# Tuning a nanobody against a Rhodopseudomonas nucleotidyl transferase domain

The target was a polymerase nucleotidyl transferase domain-containing protein from Rhodopseudomonas palustris, possibly a single domain of it.

Target sequence: MLSDPPAVVKPSDALAAHHDRLDAILATFGMTRPRLFGSVARGEDAPGSDLDLLVDAAPGTSLYDFARAEQALERVLGCRVEIVTAGLLAPDVAARIEADLVPLR

Starting nanobody (VHH, 118 residues): QVQLVEYGGGSVQAGGYLRLSCVASGSLSGLYQVGWYRQAPGKERELVASIFRRGRTLYADSVKGRFTISRDNAKNTVYLQMNSLKPEDTAVYYCAAAGPLLSRGLYWGQGTQVTVSS

This is the structural model for those sequences.
């Protein structure tokens, strides 16, 4: 399926076009094992939806690192990205997210 | 280093509304995740709602559709709008924050009492 240049991107379409680049980009920020949650994981995303990813992050990863990783993925995917990691969330929030996880592919 | 203070608690009749505020002493944009928790007498503290750095929200099933969490980074404040209140919502409500810049786990506020009369 060809990627079109729309003004507003559906994250699931952007993933279909670019998913093979995400691991390498995330690795430059010490992040591995991206998994989907939120509207994309539920198959409910629309143009303008966020892409929500749960990752494993190296100890000491800063909020600056998360922001840089999000920007790098946004440049490739053309949609807003939020990256989270379980170790930096309240345990019950992490549990809620983990219940929704879907593999990236 | 970050201090959180809750405001807006009080007593209200069932079906009423309240808005809670959680004011942070440090930058709210430096907080990875901010949430509201509540604890009723004799019960465990439970998550009510959470808002992430980029604005994603999560809600407990028991409050979904009735409560709204939001934030105003210019005021370093996270809000909980509570509509259609029920006696079961009676609890002490706590604000809590997590994030890598805070290091040491969760930071908790002192709590504010919400009482809903039938």
């Amino acid at each position: 399926m060809l990627s079109d240049p729309p003004a507003v991107v559906k994250p699931s379409d952007a993933l279909a076009a670019h998913h093979d680049r995400l691991d390498a980009i995330l690795a430059t920020f010490g992040m591995t094992r991206p998994r989907l949650f939120g509207s994309v994981a539920r198959g409910e995303d629309a143009p303008g939806s966020d892409l929500d990813l749960l990752v494993d992050a190296a100890p000491g990863t800063s909020l600056y690192d998360f922001a840089r990783a999000e920007q790098a993925l946004e440049r490739v995917l053309g949609c807003r990205v939020e990256i989270v990691t379980a170790g930096l969330l309240a345990p019950d929030v992490a549990a809620r997210i983990e219940a929704d996880l879907v593999p990236l592919r | 280093q970050v201090q959180l203070v809750e405001y807006g608690g009080g007593s209200v009749q069932a079906g009423g509304y309240l808005r809670l505020s959680c004011v942070a002493s440090g930058s709210l944009s430096g907080l990875y995740q901010v949430g509201w928790y509540r604890q009723a007498p004799g019960k465990e503290r439970e998550l009510v709602a959470s808002i992430f750095r980029r604005g994603r929200t999560l809600y407990a099933d028991s409050v979904k559709g009735r409560f709204t969490i939001s934030r105003d980074n210019a005021k370093n404040t996270v809000y909980l709008q509570m509509n259609s209140l029920k006696p079961e919502d009676t609890a002490v409500y706590y604000c809590a924050a997590a994030g890598p810049l805070l290091s040491r786990g969760l930071y908790w506020g002192q709590g504010t009492q919400v009482t809903v009369s039938s």

The target site combined hydrophobic surfaces (L63, F66, V84, L88 and L89, with F37, V93 and I97 alongside) and acidic residues (D50, D52, E70, E74 and E82). All structures and outcomes here were computed, and no affinity was measured. Residues are numbered sequentially along each chain, without an antibody numbering scheme. A script chose the swaps, applying each set to the best design so far, called the working design.

## CDR1 and CDR2 at the hydrophobic and acidic patches

Round 1 made Y32F in the binder's CDR1, and predicted binding went up over the starting design. The tyrosine had lain against target L63, F66, V84, L88 and L89 and hydrogen-bonded to the I83 and T85 backbone. Phenylalanine kept the packing without those bonds, suggesting that the ring mattered more than its hydroxyl here. Y32F entered the working design.

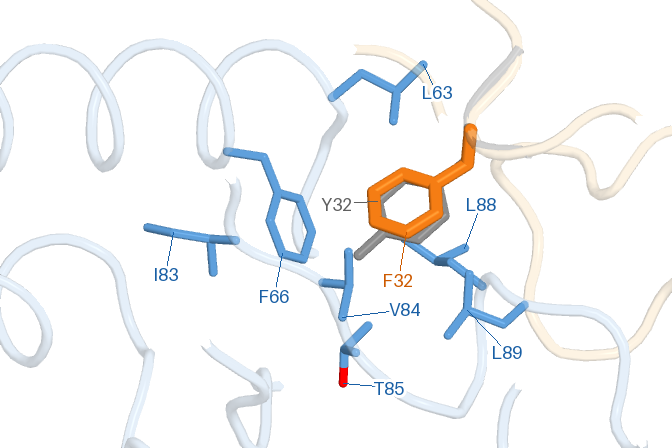
Y32F beside target L63, F66, V84, L88 and L89, with the old side chain gray, the new one orange and target residues blue. Here and below, any dashes link polar atoms that lie close in one sampled model; the text counts only contacts that most of the models share.

With R56S/R104P in round 2, the binder was predicted to bind better. In CDR2, serine traded the arginine's salt bridge to target D52 for hydrogen bonds to D50, D52 and E82, and the backbones of binder G55 and S56 bonded to E82. A small donor may fit among these carboxylates more easily. CDR3 position 104 made no steady contact either way, though its contribution was not isolated. Both swaps were kept.

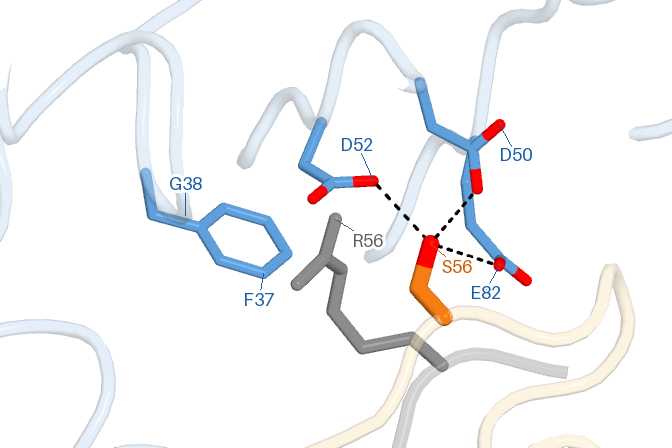
R56S with target F37, D50, D52 and E82.

Round 3, F32L/R54W/A98G, sharply weakened predicted binding, and the complex could not be placed reliably. The swaps removed the CDR1 ring, the CDR2 arginine that paired with target E70 and E74, and the CDR3 methyl against target L89. Any of these could have been responsible.

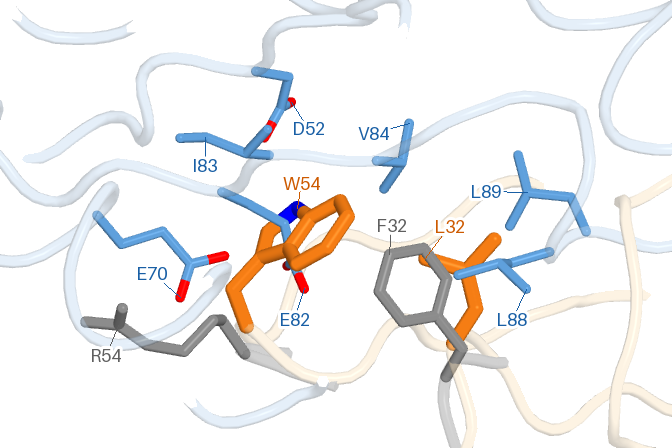
R54W and F32L laid onto the earlier design's pose, near target E70, E82, V84, L88 and L89.

The prediction for R54S alone, in round 4, was a large loss, with no dependable binding pose. Besides its salt bridges, binder R54 had rested along target E70 and E82 and hydrogen-bonded to the V81 backbone. Serine has neither the reach nor the charge, which probably explains the result.

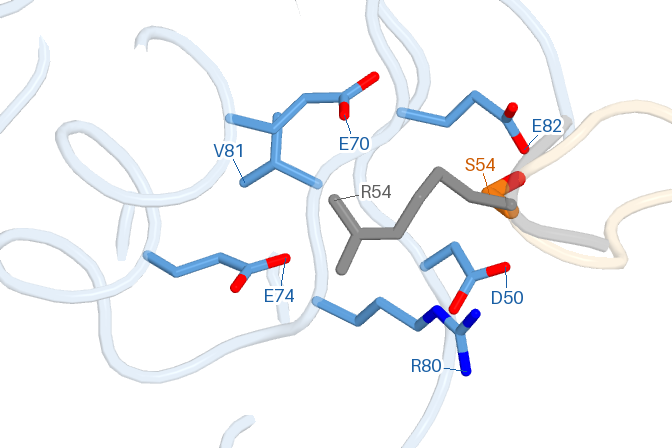
R54S laid onto the earlier design's pose, with target E70, E74, R80, V81 and E82.

With G55Q/S56L in CDR2 in round 5, modelled binding was weaker than for the working design. Glutamine added a hydrogen bond to target R80, and leucine lay against F37 and D52, but the serine's side-chain bonds to D50, D52 and E82 disappeared. A greasy group among carboxylates was a plausible cost, although the swaps were not separated.

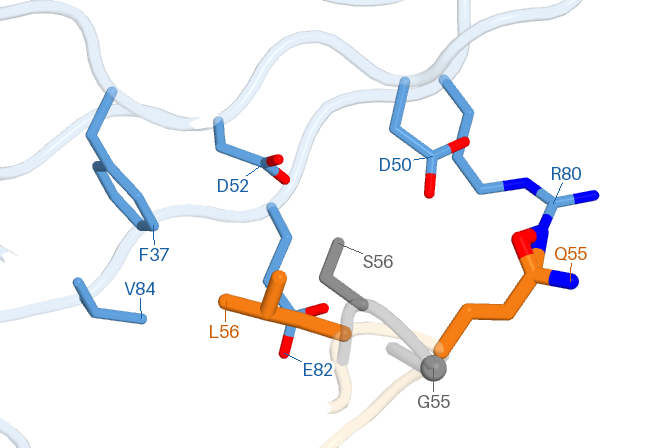
S56L and G55Q with target F37, D50, D52, R80 and E82.

After F32D in round 6, the binder showed a loss in predicted affinity. Aspartate held none of the ring's contacts with target L63, F66, V84, L88 and L89. A short, charged side chain seemed poorly matched to this oily surface.

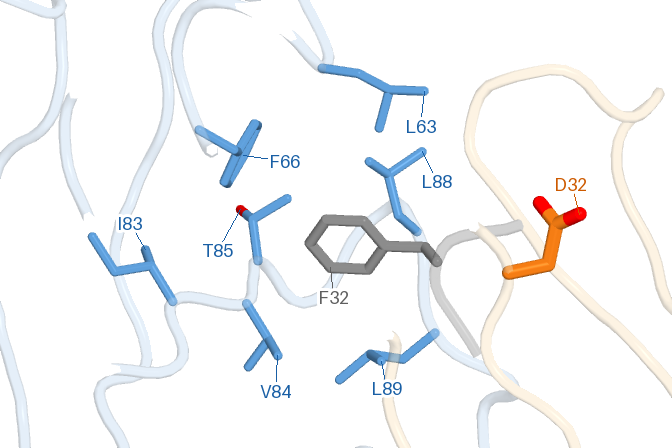
F32D facing target L63, F66, V84, L88 and L89.

Round 7 made F32I/G99R/L106N, and predicted binding went down. Isoleucine reached only target L63 and L88, so it covered less than the ring had. In CDR3, arginine found no steady partner where glycine had grazed target L88, and asparagine only brushed A90, where leucine had sat. Thinner hydrophobic contact may account for the drop.

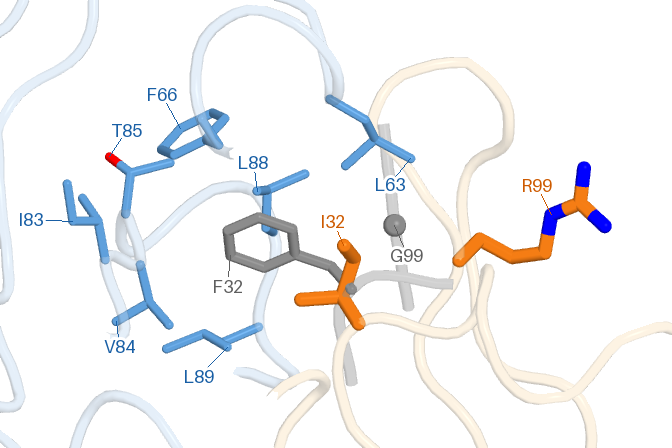
F32I and G99R with target L63, F66, V84, L88 and L89.

## Along CDR2 and its neighbours

With F52Y/R53K/Y59F in round 8, the binder was expected to bind far worse, and its position became uncertain. These CDR2 swaps were chemically mild. However, F52 had nestled against target E82, V84, L89, V93 and I97, R53 had formed a salt bridge with E70, and the Y59 backbone had bonded to R96. The round could not show which swap was at fault.

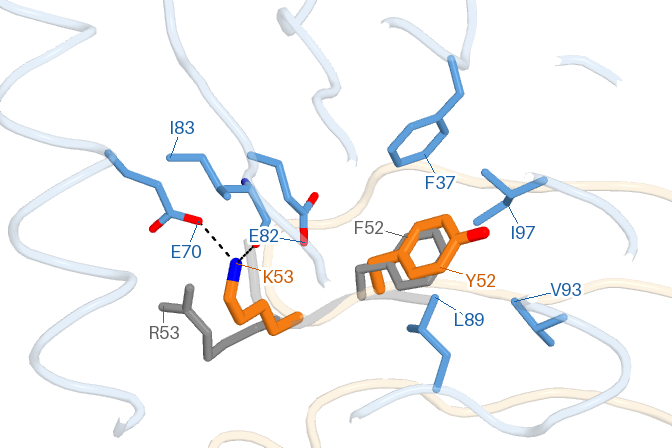
F52Y and R53K with target F37, E70, E82, L89, V93 and I97.

Round 9, R54E/S56T/L58F, greatly weakened predicted binding and left no trustworthy pose. Glutamate put a negative charge where arginine had met target E70 and E74, making repulsion a likely cause. Changes to the serine's hydrogen bonds, or to the contact between binder L58 and target R96, may have added to it.

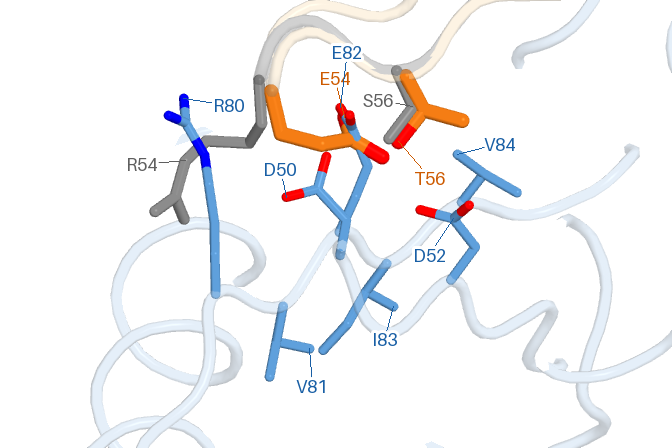
R54E and S56T laid onto the earlier design's pose, near target D50, D52, R80 and E82.

The computed result for R54D/L58D in round 10 was a large loss, again without a settled complex. Aspartate at 58 might have paired with target R96, but any such benefit did not offset the rest. Position 54 once more carried an acid toward the target's glutamates.

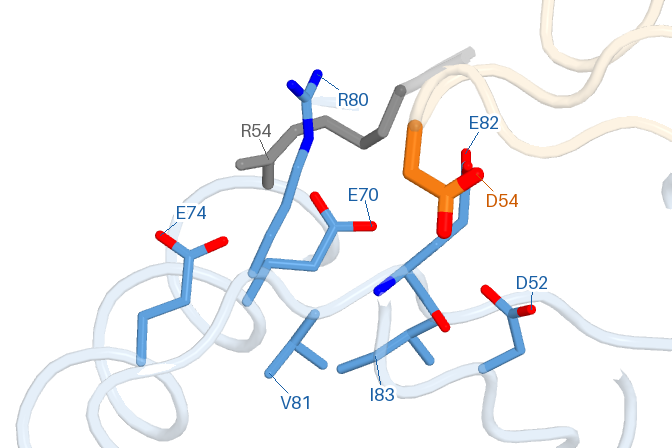
R54D laid onto the earlier design's pose, with target E70, E74, R80 and E82.

With F52Y alone in round 11, predicted binding was much weaker than for the working design. Tyrosine kept the ring's contacts with target E82, V84, L89, V93 and I97 and also touched F37, so the contacts did not explain the loss. Burying a hydroxyl without a partner was one possibility.

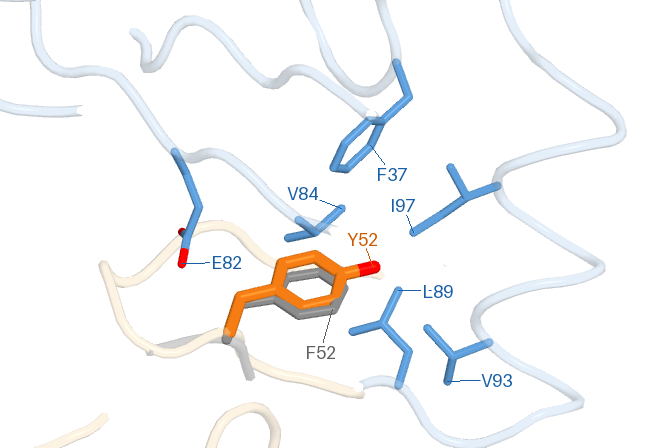
F52Y among target F37, E82, V84, L89, V93 and I97.

After F32I/F52L/P100L in round 12, predicted affinity fell below that of the working design. I32 again reached only target L63 and L88. L52 touched F37 and E82 but left V84, L89, V93 and I97, while binder L58 shifted from R96 to I97. In CDR3, leucine lost the proline's contacts with target L63 and L88. Packing thinned in several places, so no single swap could be blamed.

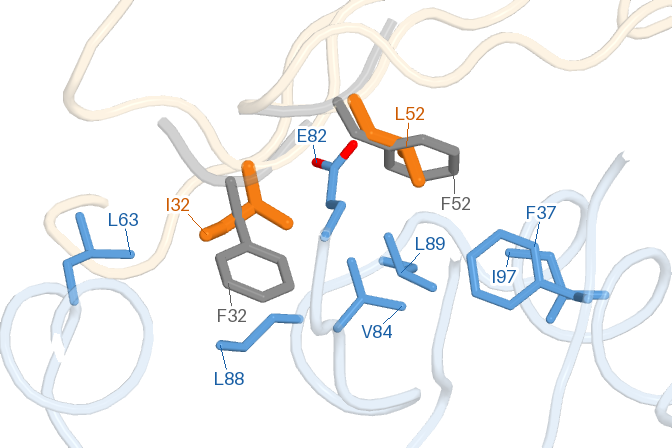
F52L and F32I with target F37, L63, E82, V84, L88 and L89.

Round 13 made Q33F/R54F, and predicted binding dropped steeply, with no reliable placement. In CDR1, Q33 had touched target L89 and V93 and hydrogen-bonded to the A90 backbone. Phenylalanine side chains could supply neither that bond nor the R54 salt bridges, and losing the arginine may have been enough.

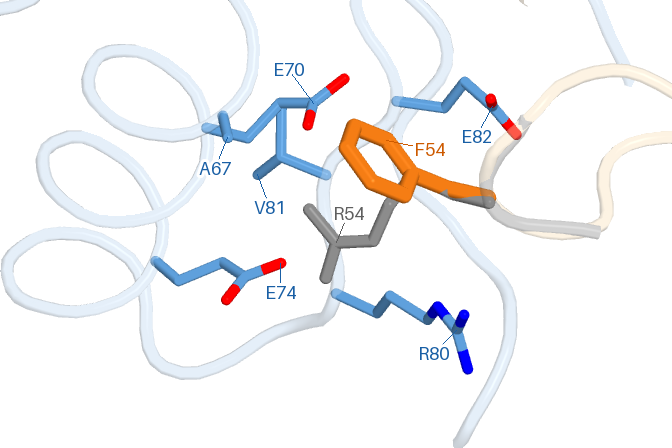
R54F laid onto the earlier design's pose, near target E70, E74, R80 and E82.

With G55N in round 14, the binder was predicted to bind about equally well. Its bond to target E82 came from the backbone and survived, although binder R54 lost its bond to the V81 backbone. The position apparently had room for a small polar side chain. The working design kept glycine.

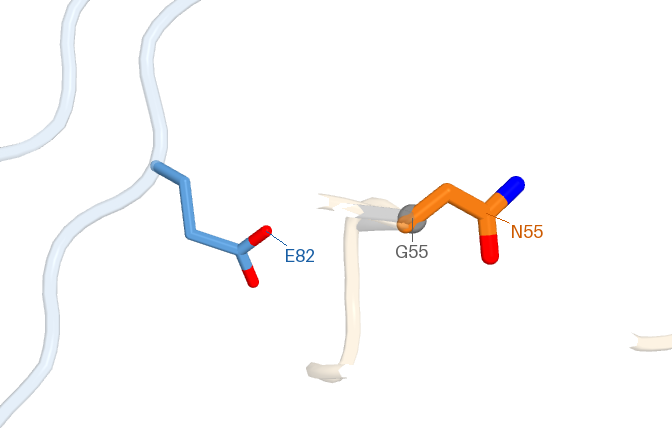
G55N beside target E82.

## Around the target's L88–A90 stretch and E70

Round 15, A98L in CDR3, weakened predicted binding by a wide margin. Leucine added target L88 to the alanine's contact with L89, but binder Q33 came off L89 and P100 came off L63 and L88. The extra bulk appeared to push its neighbours away.

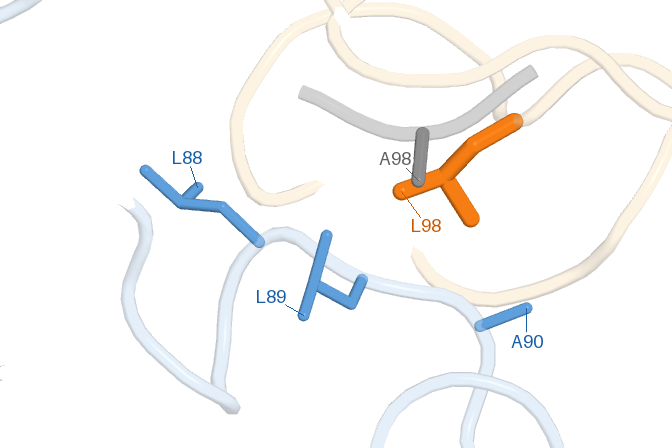
A98L against target L88, L89 and A90.

The prediction for L28I/Q33D/G105T in round 16 was a large gain. D33 kept the contact with target L89 and the bond to the A90 backbone, while letting go of V93. Positions 28 in CDR1 and 105 in CDR3 had no steady target contact before or after. Binder A98 gained contact with A90, and framework Y37 lost its hydrogen bond to target D92. These small shifts did not explain the size of the gain, and no swap was isolated. All three were carried forward.

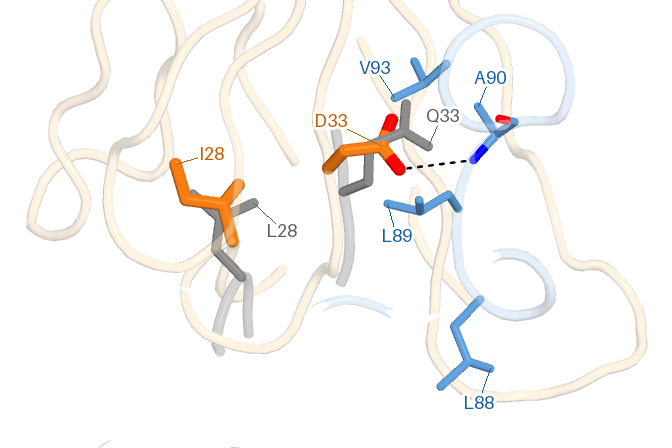
Q33D and L28I, with target L88, L89, A90 and V93.

With R53N in CDR2 in round 17, predicted binding was far weaker than for the working design, and the pose was unresolved. The arginine had formed a salt bridge with target E70, while its backbone bonded to E82. Short, neutral asparagine could not replace that bridge, which suggested a need for a long, positive side chain.

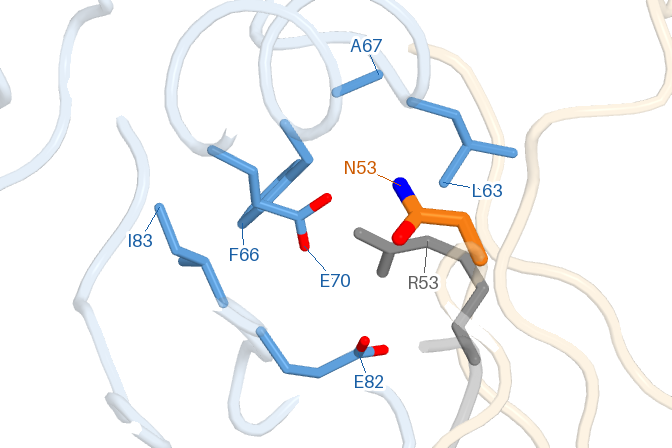
R53N with target L63, F66, E70 and E82.

After R54L/G99D in round 18, the binder showed a large loss in predicted affinity and no convincing pose. Leucine could not pair with target E70 or E74, and aspartate brought charge to a CDR3 position that had skimmed target L88. The result matched the other R54 replacements, though G99D may have contributed.

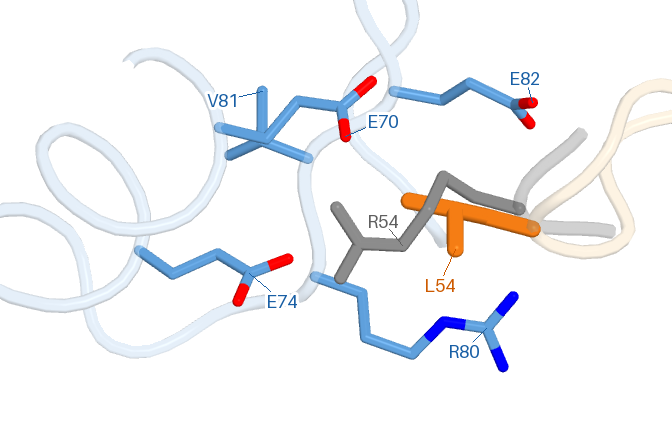
R54L near target E70, E74, R80 and E82.

Round 19 made F52L/A98S/L106V, and predicted binding went up. L52 retained only target F37 and E82, while binder L58 moved from R96 onto F37 and I97, perhaps compensating for the missing ring. In CDR3, S98 kept target A90 but left L89, and V106 held the leucine's contact with A90. F52L had also been part of the losing set in round 12, so its own effect stayed uncertain. All three swaps were kept.

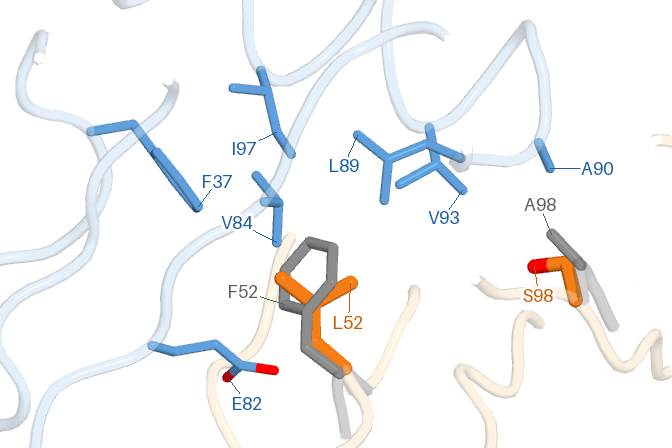
F52L and A98S with target F37, E82, L89, A90 and I97.

## The interface as a whole

The round 19 design was the best overall, with a confidently modelled interface and far stronger predicted binding than the start. It carried L28I/Y32F/Q33D/F52L/R56S/A98S/R104P/G105T/L106V.

Final sequence: QVQLVEYGGGSVQAGGYLRLSCVASGSISGLFDVGWYRQAPGKERELVASILRRGSTLYADSVKGRFTISRDNAKNTVYLQMNSLKPEDTAVYYCAASGPLLSPTVYWGQGTQVTVSS

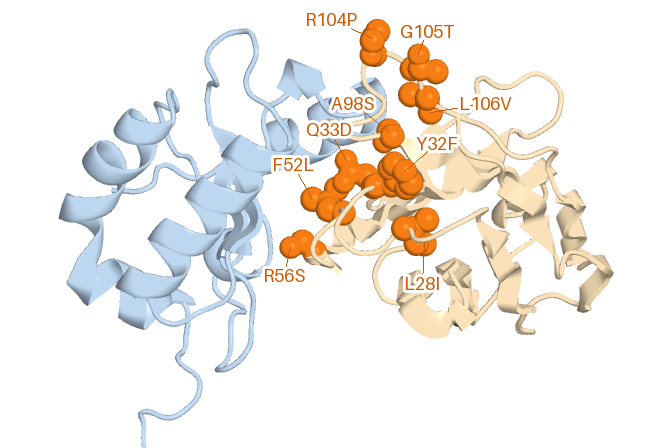
The final complex, with the target pale blue, the binder pale orange and side chains that differ from the start as orange spheres.

The predictions favored a CDR2 matched to the target's acids. In the final model, binder R53 formed salt bridges with target E70 and E82, and R54 with E70 and E74. Every variant lacking either arginine fared far worse. A small hydrogen-bond donor suited position 56, where serine met target D50, D52 and E82.

On the hydrophobic side, the predictions favored phenylalanine at binder position 32 over tyrosine or aspartate, although F32 was no longer among the steady contacts in the final model. There, binder P100 covered target L63 and L88, L101 touched L63, L52 and L58 met F37, and S98 and V106 rested against A90. D33 arrived with the large gain but ended near the like charge of target E82, so an acid there was not an established preference.

Overall, the predictions favored arginines at 53 and 54, serine at 56, nonpolar side chains at 32, 52 and 100, and a small residue at 98. They argued against removing or reversing the CDR2 positive charges, and against aspartate at 32, tyrosine at 52 or bulk at 98.